Mutating a minibinder against a calcium-binding protein

The target is a calcium-binding protein from Pleurocapsales.

Target sequence: MSSIVVNLDVADFNGEGLDIIGTENADVLYGTNDGELMNGLAGDDFLSASDGDDFILGGADNDTIGGGDGDDSVLGGTGGDLIFAYTGDDVIHGGEGNDIIRGGEGDDIIFGGEGKDIFVFDLENFEDGSMDTVADFDIDQDQVSIQGLSNNNSVNFDAATGIVSIDGEEVIKFEDLDASVNSTEDFELL

Starting binder sequence: DLPDFTRDDYRRYYRMEEFEERRRRGLPPEDFPYAFEDISDEEFDRLFRRFMRRSRFIRIRRKR

Predicted complex (target, then binder):
């Protein structure tokens, strides 16, 4: 097993944009095209960092987060969060709770964290040869959704590497899979 | 097994996708997220069903 360790620490963030801090209530926060720090705190928040390389904290409760363009760092926090990183090479951690995470375009590193998480991919996002990594997939709880997949596509899962290939292109790598996962027959379309 | 992705999950998904489309078109953010929630329940359900039909949900299972 190859473990990816990413230290998402706001103290290391040095963006040139605003620090945008919410309240303990539901907030709607918008960034600029600069690298912002956004923190929703508590409440069911809607956060859009827009362009720029942003650091985004959903905080507590059920947050909806858009990273936008740029290489973003996203922590969902606690609660059932919905995270769209969009374009760029993003690092995403869902946190606790049942999260839904869409990395988007670029080479993303994604942690679901605790809970039943759903990782959403769109076949079109892989047309540039990018590959996303799901670093902590829990085969007992988590699911993957691939938009745009049809019966004309060839989907292959290599259990030895954790890599899913579509039409011969490596598109998703699952790290840290349970050692009992050892064949393509362990890969089931629902 | 049914996917864990629900109609309520799609509502939040739909709102973020609509916001991003409008942001890329240069529309003012102060109109959102509320300006585009007025689609009918029937239209929303149609979009949700289309989304689910276009999605392939995958589970990796332990070997028996």
């Amino acid at each position: 097993m190859s473990s990816i360790v990413v230290n998402l620490d706001v103290a290391d963030f040095n963006g040139e944009g605003l620090d945008i801090i919410g309240t303990e209530n539901a907030d709607v926060l918008y960034g600029t095209n600069d690298g912002e720090l956004m923190n929703g705190l508590a409440g069911d928040d809607f956060l859009s960092a827009s362009d720029g390389d942003d650091f985004i904290l959903g905080g507590a409760d059920n947050d909806t987060i858009g990273g936008g363009d740029g290489d973003d760092s996203v922590l969902g926090g606690t609660g059932g969060d919905l995270i769209f990183a969009y374009t760029g090479d993003d690092v995403i951690h869902g946190g606790e709770g049942n999260d839904i995470i869409r990395g988007g375009e670029g080479d993303d590193i994604i942690f679901g964290g605790e809970g039943k998480d759903i990782f959403v991919f769109d076949l079109e996002n892989f047309e540039d040869g990018s590959m996303d990594t799901v670093a902590d997939f829990d085969i007992d709880q988590d699911q993957v959704s691939i938009q745009g997949l049809s019966n004309n596509n060839s989907v292959n899962f290599d259990a030895a590497t954790g890599i899913v290939s579509i039409d011969g292109e490596e598109v998703i790598k699952f790290e840290d899979l349970d050692a009992s996962v050892n064949s393509t027959e362990d890969f089931e379309l629902l | 097994d049914l996917p864990d992705f629900t109609r309520d999950d799609y509502r939040r998904y739909y709102r973020m996708e609509e916001f991003e489309e409008r942001r890329r078109r240069g529309l003012p953010p102060e109109d959102f997220p509320y300006a585009f929630e007025d689609i009918s329940d029937e239209e929303f359900d149609r979009l949700f069903r289309r989304f689910m039909r276009r999605s392939r949900f995958i589970r990796i299972r332990r070997k028996r």

All structures and outcomes here are computed, so every verdict on binding is a prediction and not a measurement.

Step 1 changes S to H at position 55 and R to Q at position 59 of the starting binder, the first parent. Predicted binding stays about the same. Both positions lie in a binder strand that pairs with target strands. H55 keeps the serine's hydrogen bond to target Q147 and adds one to S145, while Q59 still rests against target L190 but loses the backbone hydrogen bond with E188. Gain and loss may cancel, and neither mutation is kept.

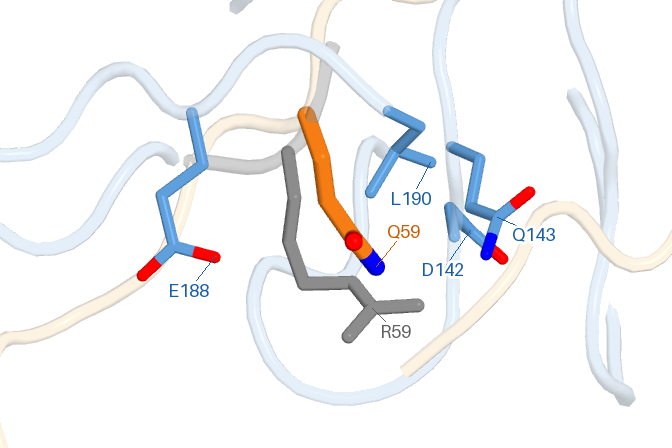
R to Q at position 59, with the old side chain in gray, the new one in orange, and target D142, Q143, E188 and L190 in blue. Dashes in these pictures mark polar contacts in a single prediction; only those that persist from model to model count as bonds in the text.

Step 2 changes D to N at position 4 and R to N at position 61, both in loops. The variant comes out level in the prediction. N4 retains the backbone hydrogen bond to target Q143. N61 trades a salt bridge with target E188 for a hydrogen bond and stays paired with the backbone of D186. The surviving backbone bonds may explain why removing these charges matters so little. The parent is unchanged.

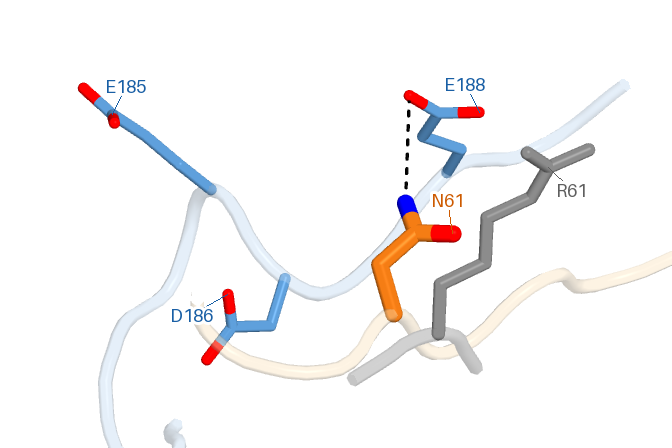
R to N at position 61, beside target E185, D186 and E188.

Step 3 makes two mutations in the first helix, R to N at position 12 and M to H at position 16. The result is a far poorer predicted binder and is discarded. In the parent, R12 hydrogen-bonds to target T64 and the backbone of D63 and G80, while M16 nestles among target F46, I65, F84 and Y86. Asparagine probably lacks the reach, and polar histidine may suit that greasy patch badly. The variant cannot be placed reliably on the target, however, so its contacts are unknown, and neither mutation can be singled out.

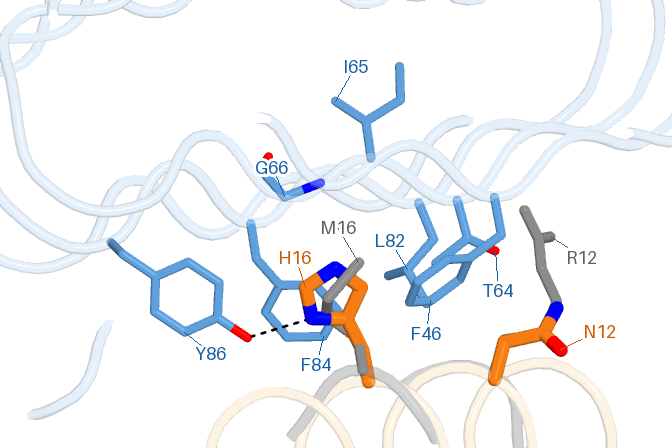
M to H at position 16 and R to N at position 12, with target residues including F46, T64, L82, F84 and Y86.

Step 4 changes D to W at position 4 and R to K at position 61, and the prediction hardly moves. Where aspartate met only target Q143, tryptophan also spreads over K116, I118, Q141 and D142. K61 preserves the salt bridge to target E188. Covering more of this mostly polar surface apparently earns little, and the parent stays.

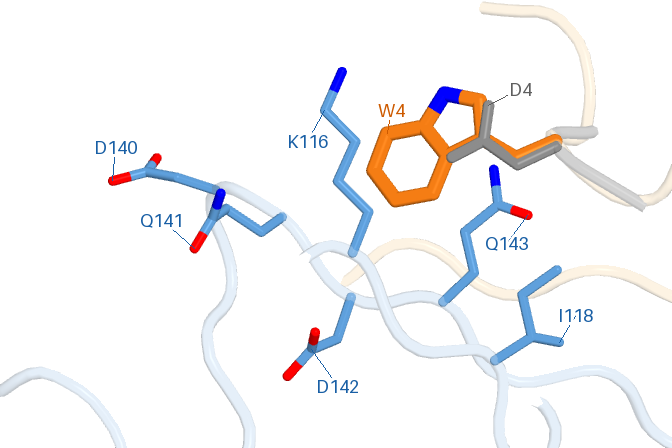
D to W at position 4, near target K116, I118, Q141, D142 and Q143.

Step 5 changes D to R at position 4 and I to F at position 60. This design comes out far ahead in the prediction. In the binder's strand, I60 occupies a hydrophobic pocket formed by target F137, I139, F157, F174 and V181. F60 touches all of these and also reaches L177 and F187. R4 gives up the bond to target Q143 and only grazes I118, while binder residues 1 to 3 gain contacts with target K116 and Q141. A larger ring filling an aromatic pocket is a plausible cause, although the rearranged N-terminus may contribute. Both mutations pass into the new parent.

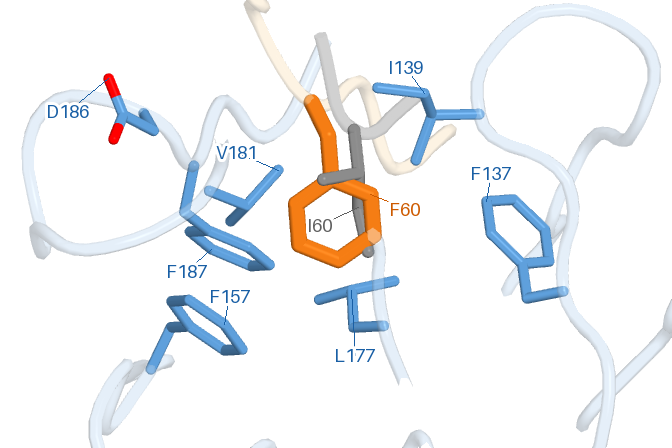
I to F at position 60, among target F137, I139, F157, L177, V181 and F187.

Step 6 changes R to L at position 12 and F to Y at position 60. It falls far behind in the prediction and is dropped. No trustworthy arrangement of the complex emerges, so any explanation rests on the parent. Leucine cannot make the side-chain hydrogen bonds of R12, and tyrosine would bring a hydroxyl into a pocket whose nonpolar side chains offer it no partner. Either or both could be responsible.

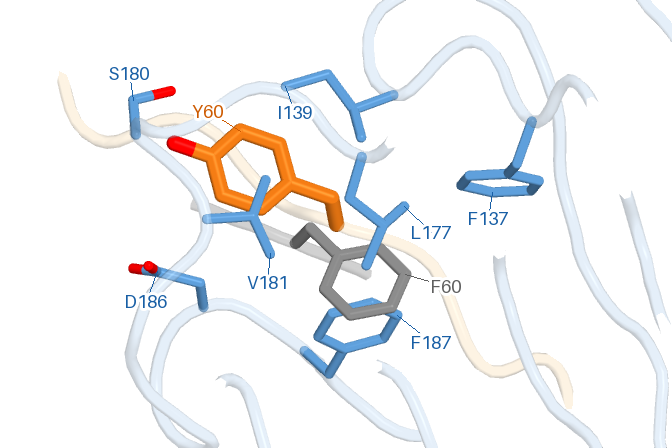
F to Y at position 60, with target F137, I139, L177, S180, V181 and F187.

Step 7 changes E to I at position 17, in the first helix, and F to L at position 51, in the second. The pair gives a much poorer predicted binder. I17 still lies against target F84 but forfeits the glutamate's hydrogen bond to Y86 and salt bridge with R102. L51 stays in contact with target Q147, yet the hydrogen bonds to that residue from its backbone and from binder S55 disappear. Nonpolar contact seems a weak substitute for these polar links, and the parent is retained.

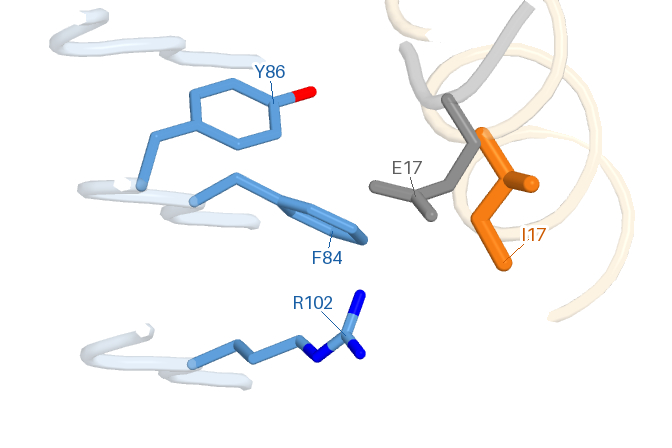
E to I at position 17, next to target F84, Y86 and R102.

Step 8 changes F to I at position 5 and F to H at position 19, yielding a better predicted binder. In the N-terminal loop, I5 contacts target I100 and I118 as phenylalanine did. In the first helix, H19 keeps a ring against target Y30, F46 and S48 and adds a hydrogen bond to S48. Nearby, binder R23 gains a salt bridge with target D69. Histidine may fit well because this patch offers both aromatic surface and a hydroxyl. The double mutant becomes the parent.

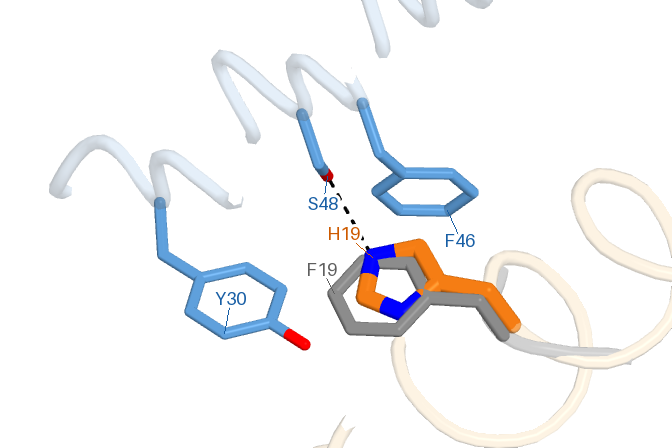
F to H at position 19, with target Y30, F46 and S48.

Step 9 changes D to E at position 1 and D to E at position 31, with no appreciable effect on predicted binding. D1 only brushes target K116, whereas E1 forms a backbone hydrogen bond to it. Position 31 has no lasting contact with the target in either form. These loop mutations conserve charge at the fringe of the interface, which probably explains the tie. Neither is carried forward.

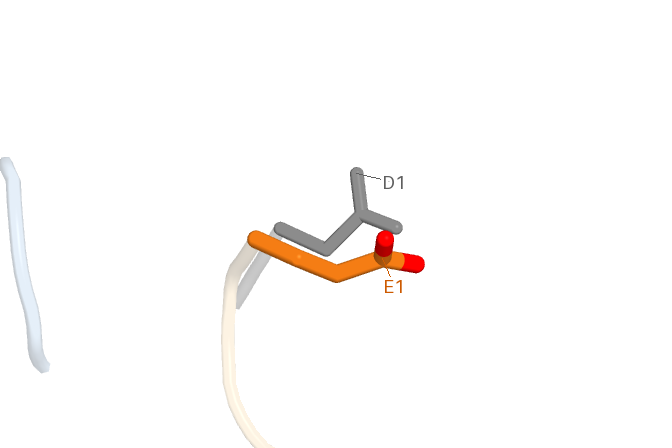
D to E at position 1, with no target residue close enough to be drawn.

Step 10 changes R to A at position 15 and F to Y at position 57. The variant comes out ahead in the prediction. R15, in the first helix, leans on target F46, which alanine scarcely reaches. Binder loop residues P33 and Y34 now settle onto F46, and P33 also meets target V28, so the smaller side chain may make room for the loop. In the strand, Y57 repeats the phenylalanine's contacts with target Q143, S145 and the backbone of L190, revealing no role for its hydroxyl. Both mutations join the parent.

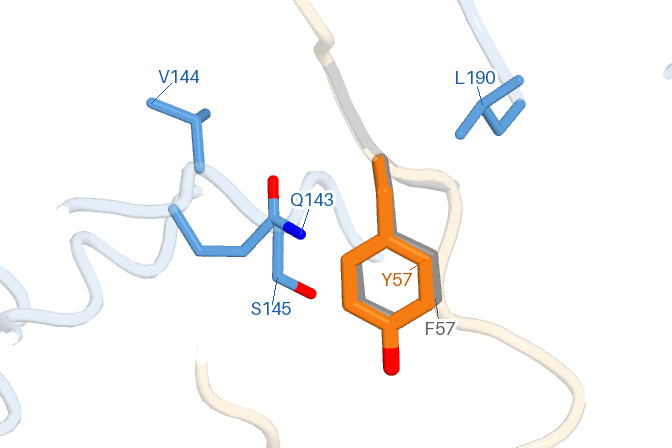
F to Y at position 57, alongside target Q143, V144, S145 and L190.

Step 11 changes D to R at position 9 and E to D at position 20, both in the first helix. Predicted binding is much poorer, so the parent stands. Locally the mutations look harmless: R9 stays on target I100 and adds hydrogen bonds to the backbone of D81 and N98, while D20 stays on target Y86 and no longer crowds the like charge of D69. Binder R12, however, shifts to the backbone of target N62 and loses D63, G80 and L82. The new arginine may displace its neighbor one helical turn away, costing more than it adds.

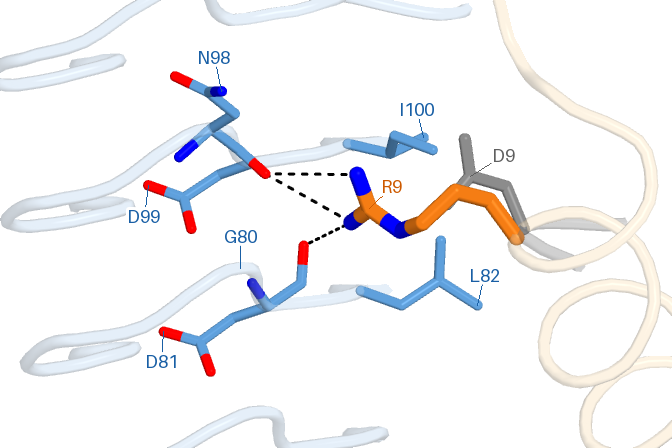
D to R at position 9, near target G80, D81, L82, N98 and I100.

Step 12 changes R to K at position 12 and F to S at position 60, and comes out far behind in the prediction. Lysine keeps the positive charge but makes none of the arginine's hydrogen bonds, merely skimming target N62, T64 and L82. Small, polar serine leaves the target's hydrophobic pocket largely vacant. Helix and strand both lose contacts, so the cost cannot be divided between them. The variant is set aside.

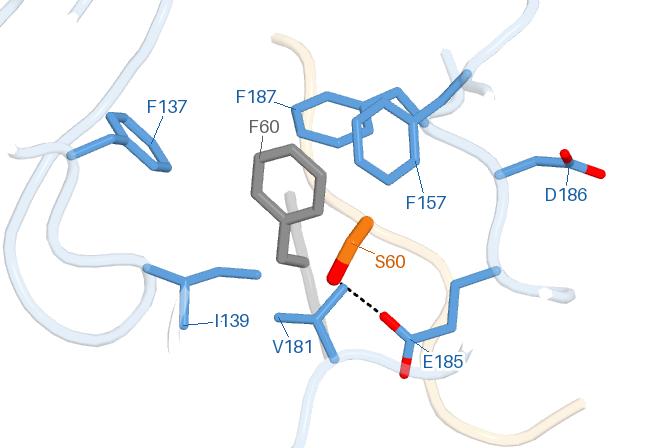
F to S at position 60, with target F137, I139, F157, V181 and F187.

Step 13 changes R to L at position 12 and S to A at position 55. This is a poorer predicted binder and is not kept. L12 loses the hydrogen bonds to target D63, T64 and G80, and A55 loses the one to target Q147. Binder Y34 also lets go of target F46 and T64. The setback is smaller than in step 6, which shares L12. That hints that tyrosine at position 60 carries its own penalty, though the parents differ.

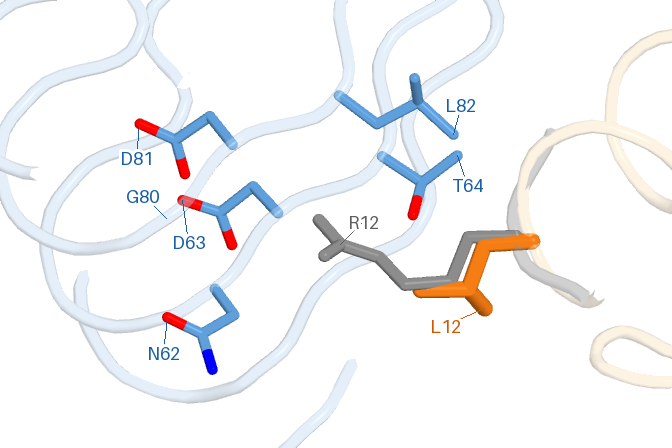
R to L at position 12, beside target N62, D63, T64, G80 and L82.

Step 14 changes I to M at position 5 and K to R at position 63. The prediction puts it on a par with the parent, which remains in place. M5 holds on to target I100 but loses I118. In the C-terminal loop, R63 keeps the salt bridge with target D186 and exchanges a hydrogen bond to N182 for a salt bridge with E185. Both sites may tolerate similar side chains, or small effects may offset each other.

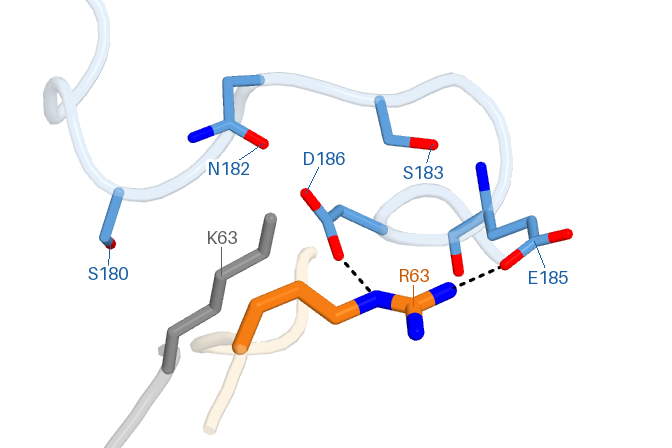
K to R at position 63, near target N182, E185 and D186.

Step 15 changes H to F at position 19 and Y to F at position 57, restoring two starting residues. It comes out behind in the prediction, and the parent is kept. F19 touches the same target residues as histidine but cannot hydrogen-bond to S48, and binder R23 loses its salt bridge with target D69, mirroring step 8. Binder E30 and Y34 also lose contacts with target Y30 and F46, respectively. Contacts at position 57 do not change, so H19 is the likelier contributor, although no variant tests it alone.

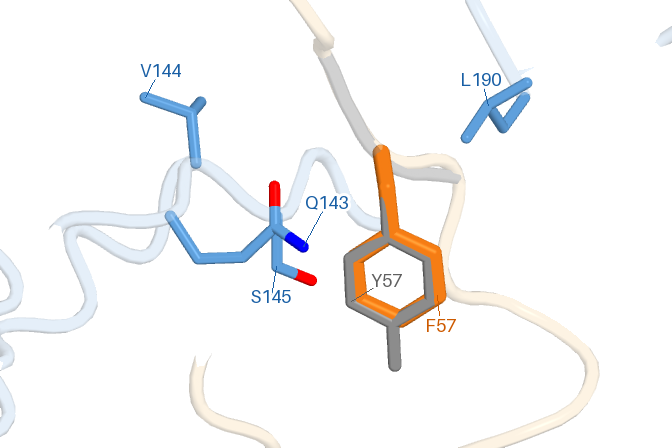
Y to F at position 57, with target Q143, V144, S145 and L190.

The best design is the parent formed in step 10, a far better predicted binder than the start. It carries R4, I5, A15, H19, Y57 and F60.

Final binder sequence: DLPRITRDDYRRYYAMEEHEERRRRGLPPEDFPYAFEDISDEEFDRLFRRFMRRSRYIRFRRKR

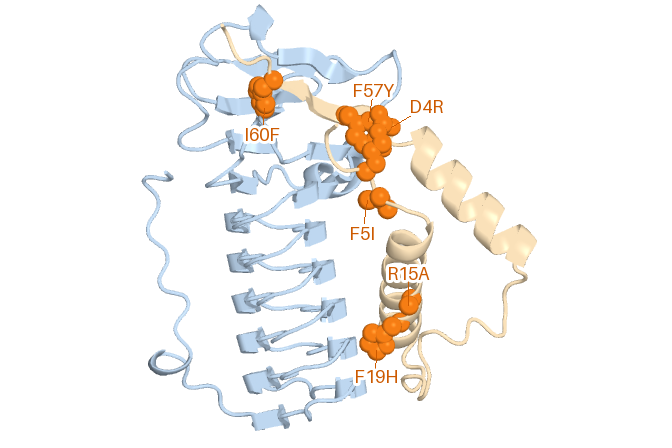
The whole final complex, with the target in pale blue, the binder in pale orange and the side chains that differ from the start as orange spheres.

The predictions favor a binder that grips this target with both a helix and a strand. On the helix, they favor arginine at position 12 to reach target T64 and the nearby backbone, a flexible nonpolar methionine at 16 among the target's aromatic rings, and glutamate at 17 for target Y86 and R102. A ring that can hydrogen-bond appears to suit position 19, and a small residue at 15 may let the binder's loop close onto target F46. On the strand, they favor backbone pairing with the target, a hydrogen-bonding side chain at 55 for target Q147, an aromatic residue at 57, and a large nonpolar ring at 60 to fill the hydrophobic pocket. Binder positions 1, 4, 31, 61 and 63 look more permissive, and position 5 accepts several hydrophobic residues.

Because the mutations come in pairs, these preferences are inferences. With that caution, the predictions argue against replacing binder R12, even with lysine, or setting another arginine beside it at position 9. They also disfavor polar side chains at 16 or 60, and nonpolar ones that remove the hydrogen bonds at 17 or 55.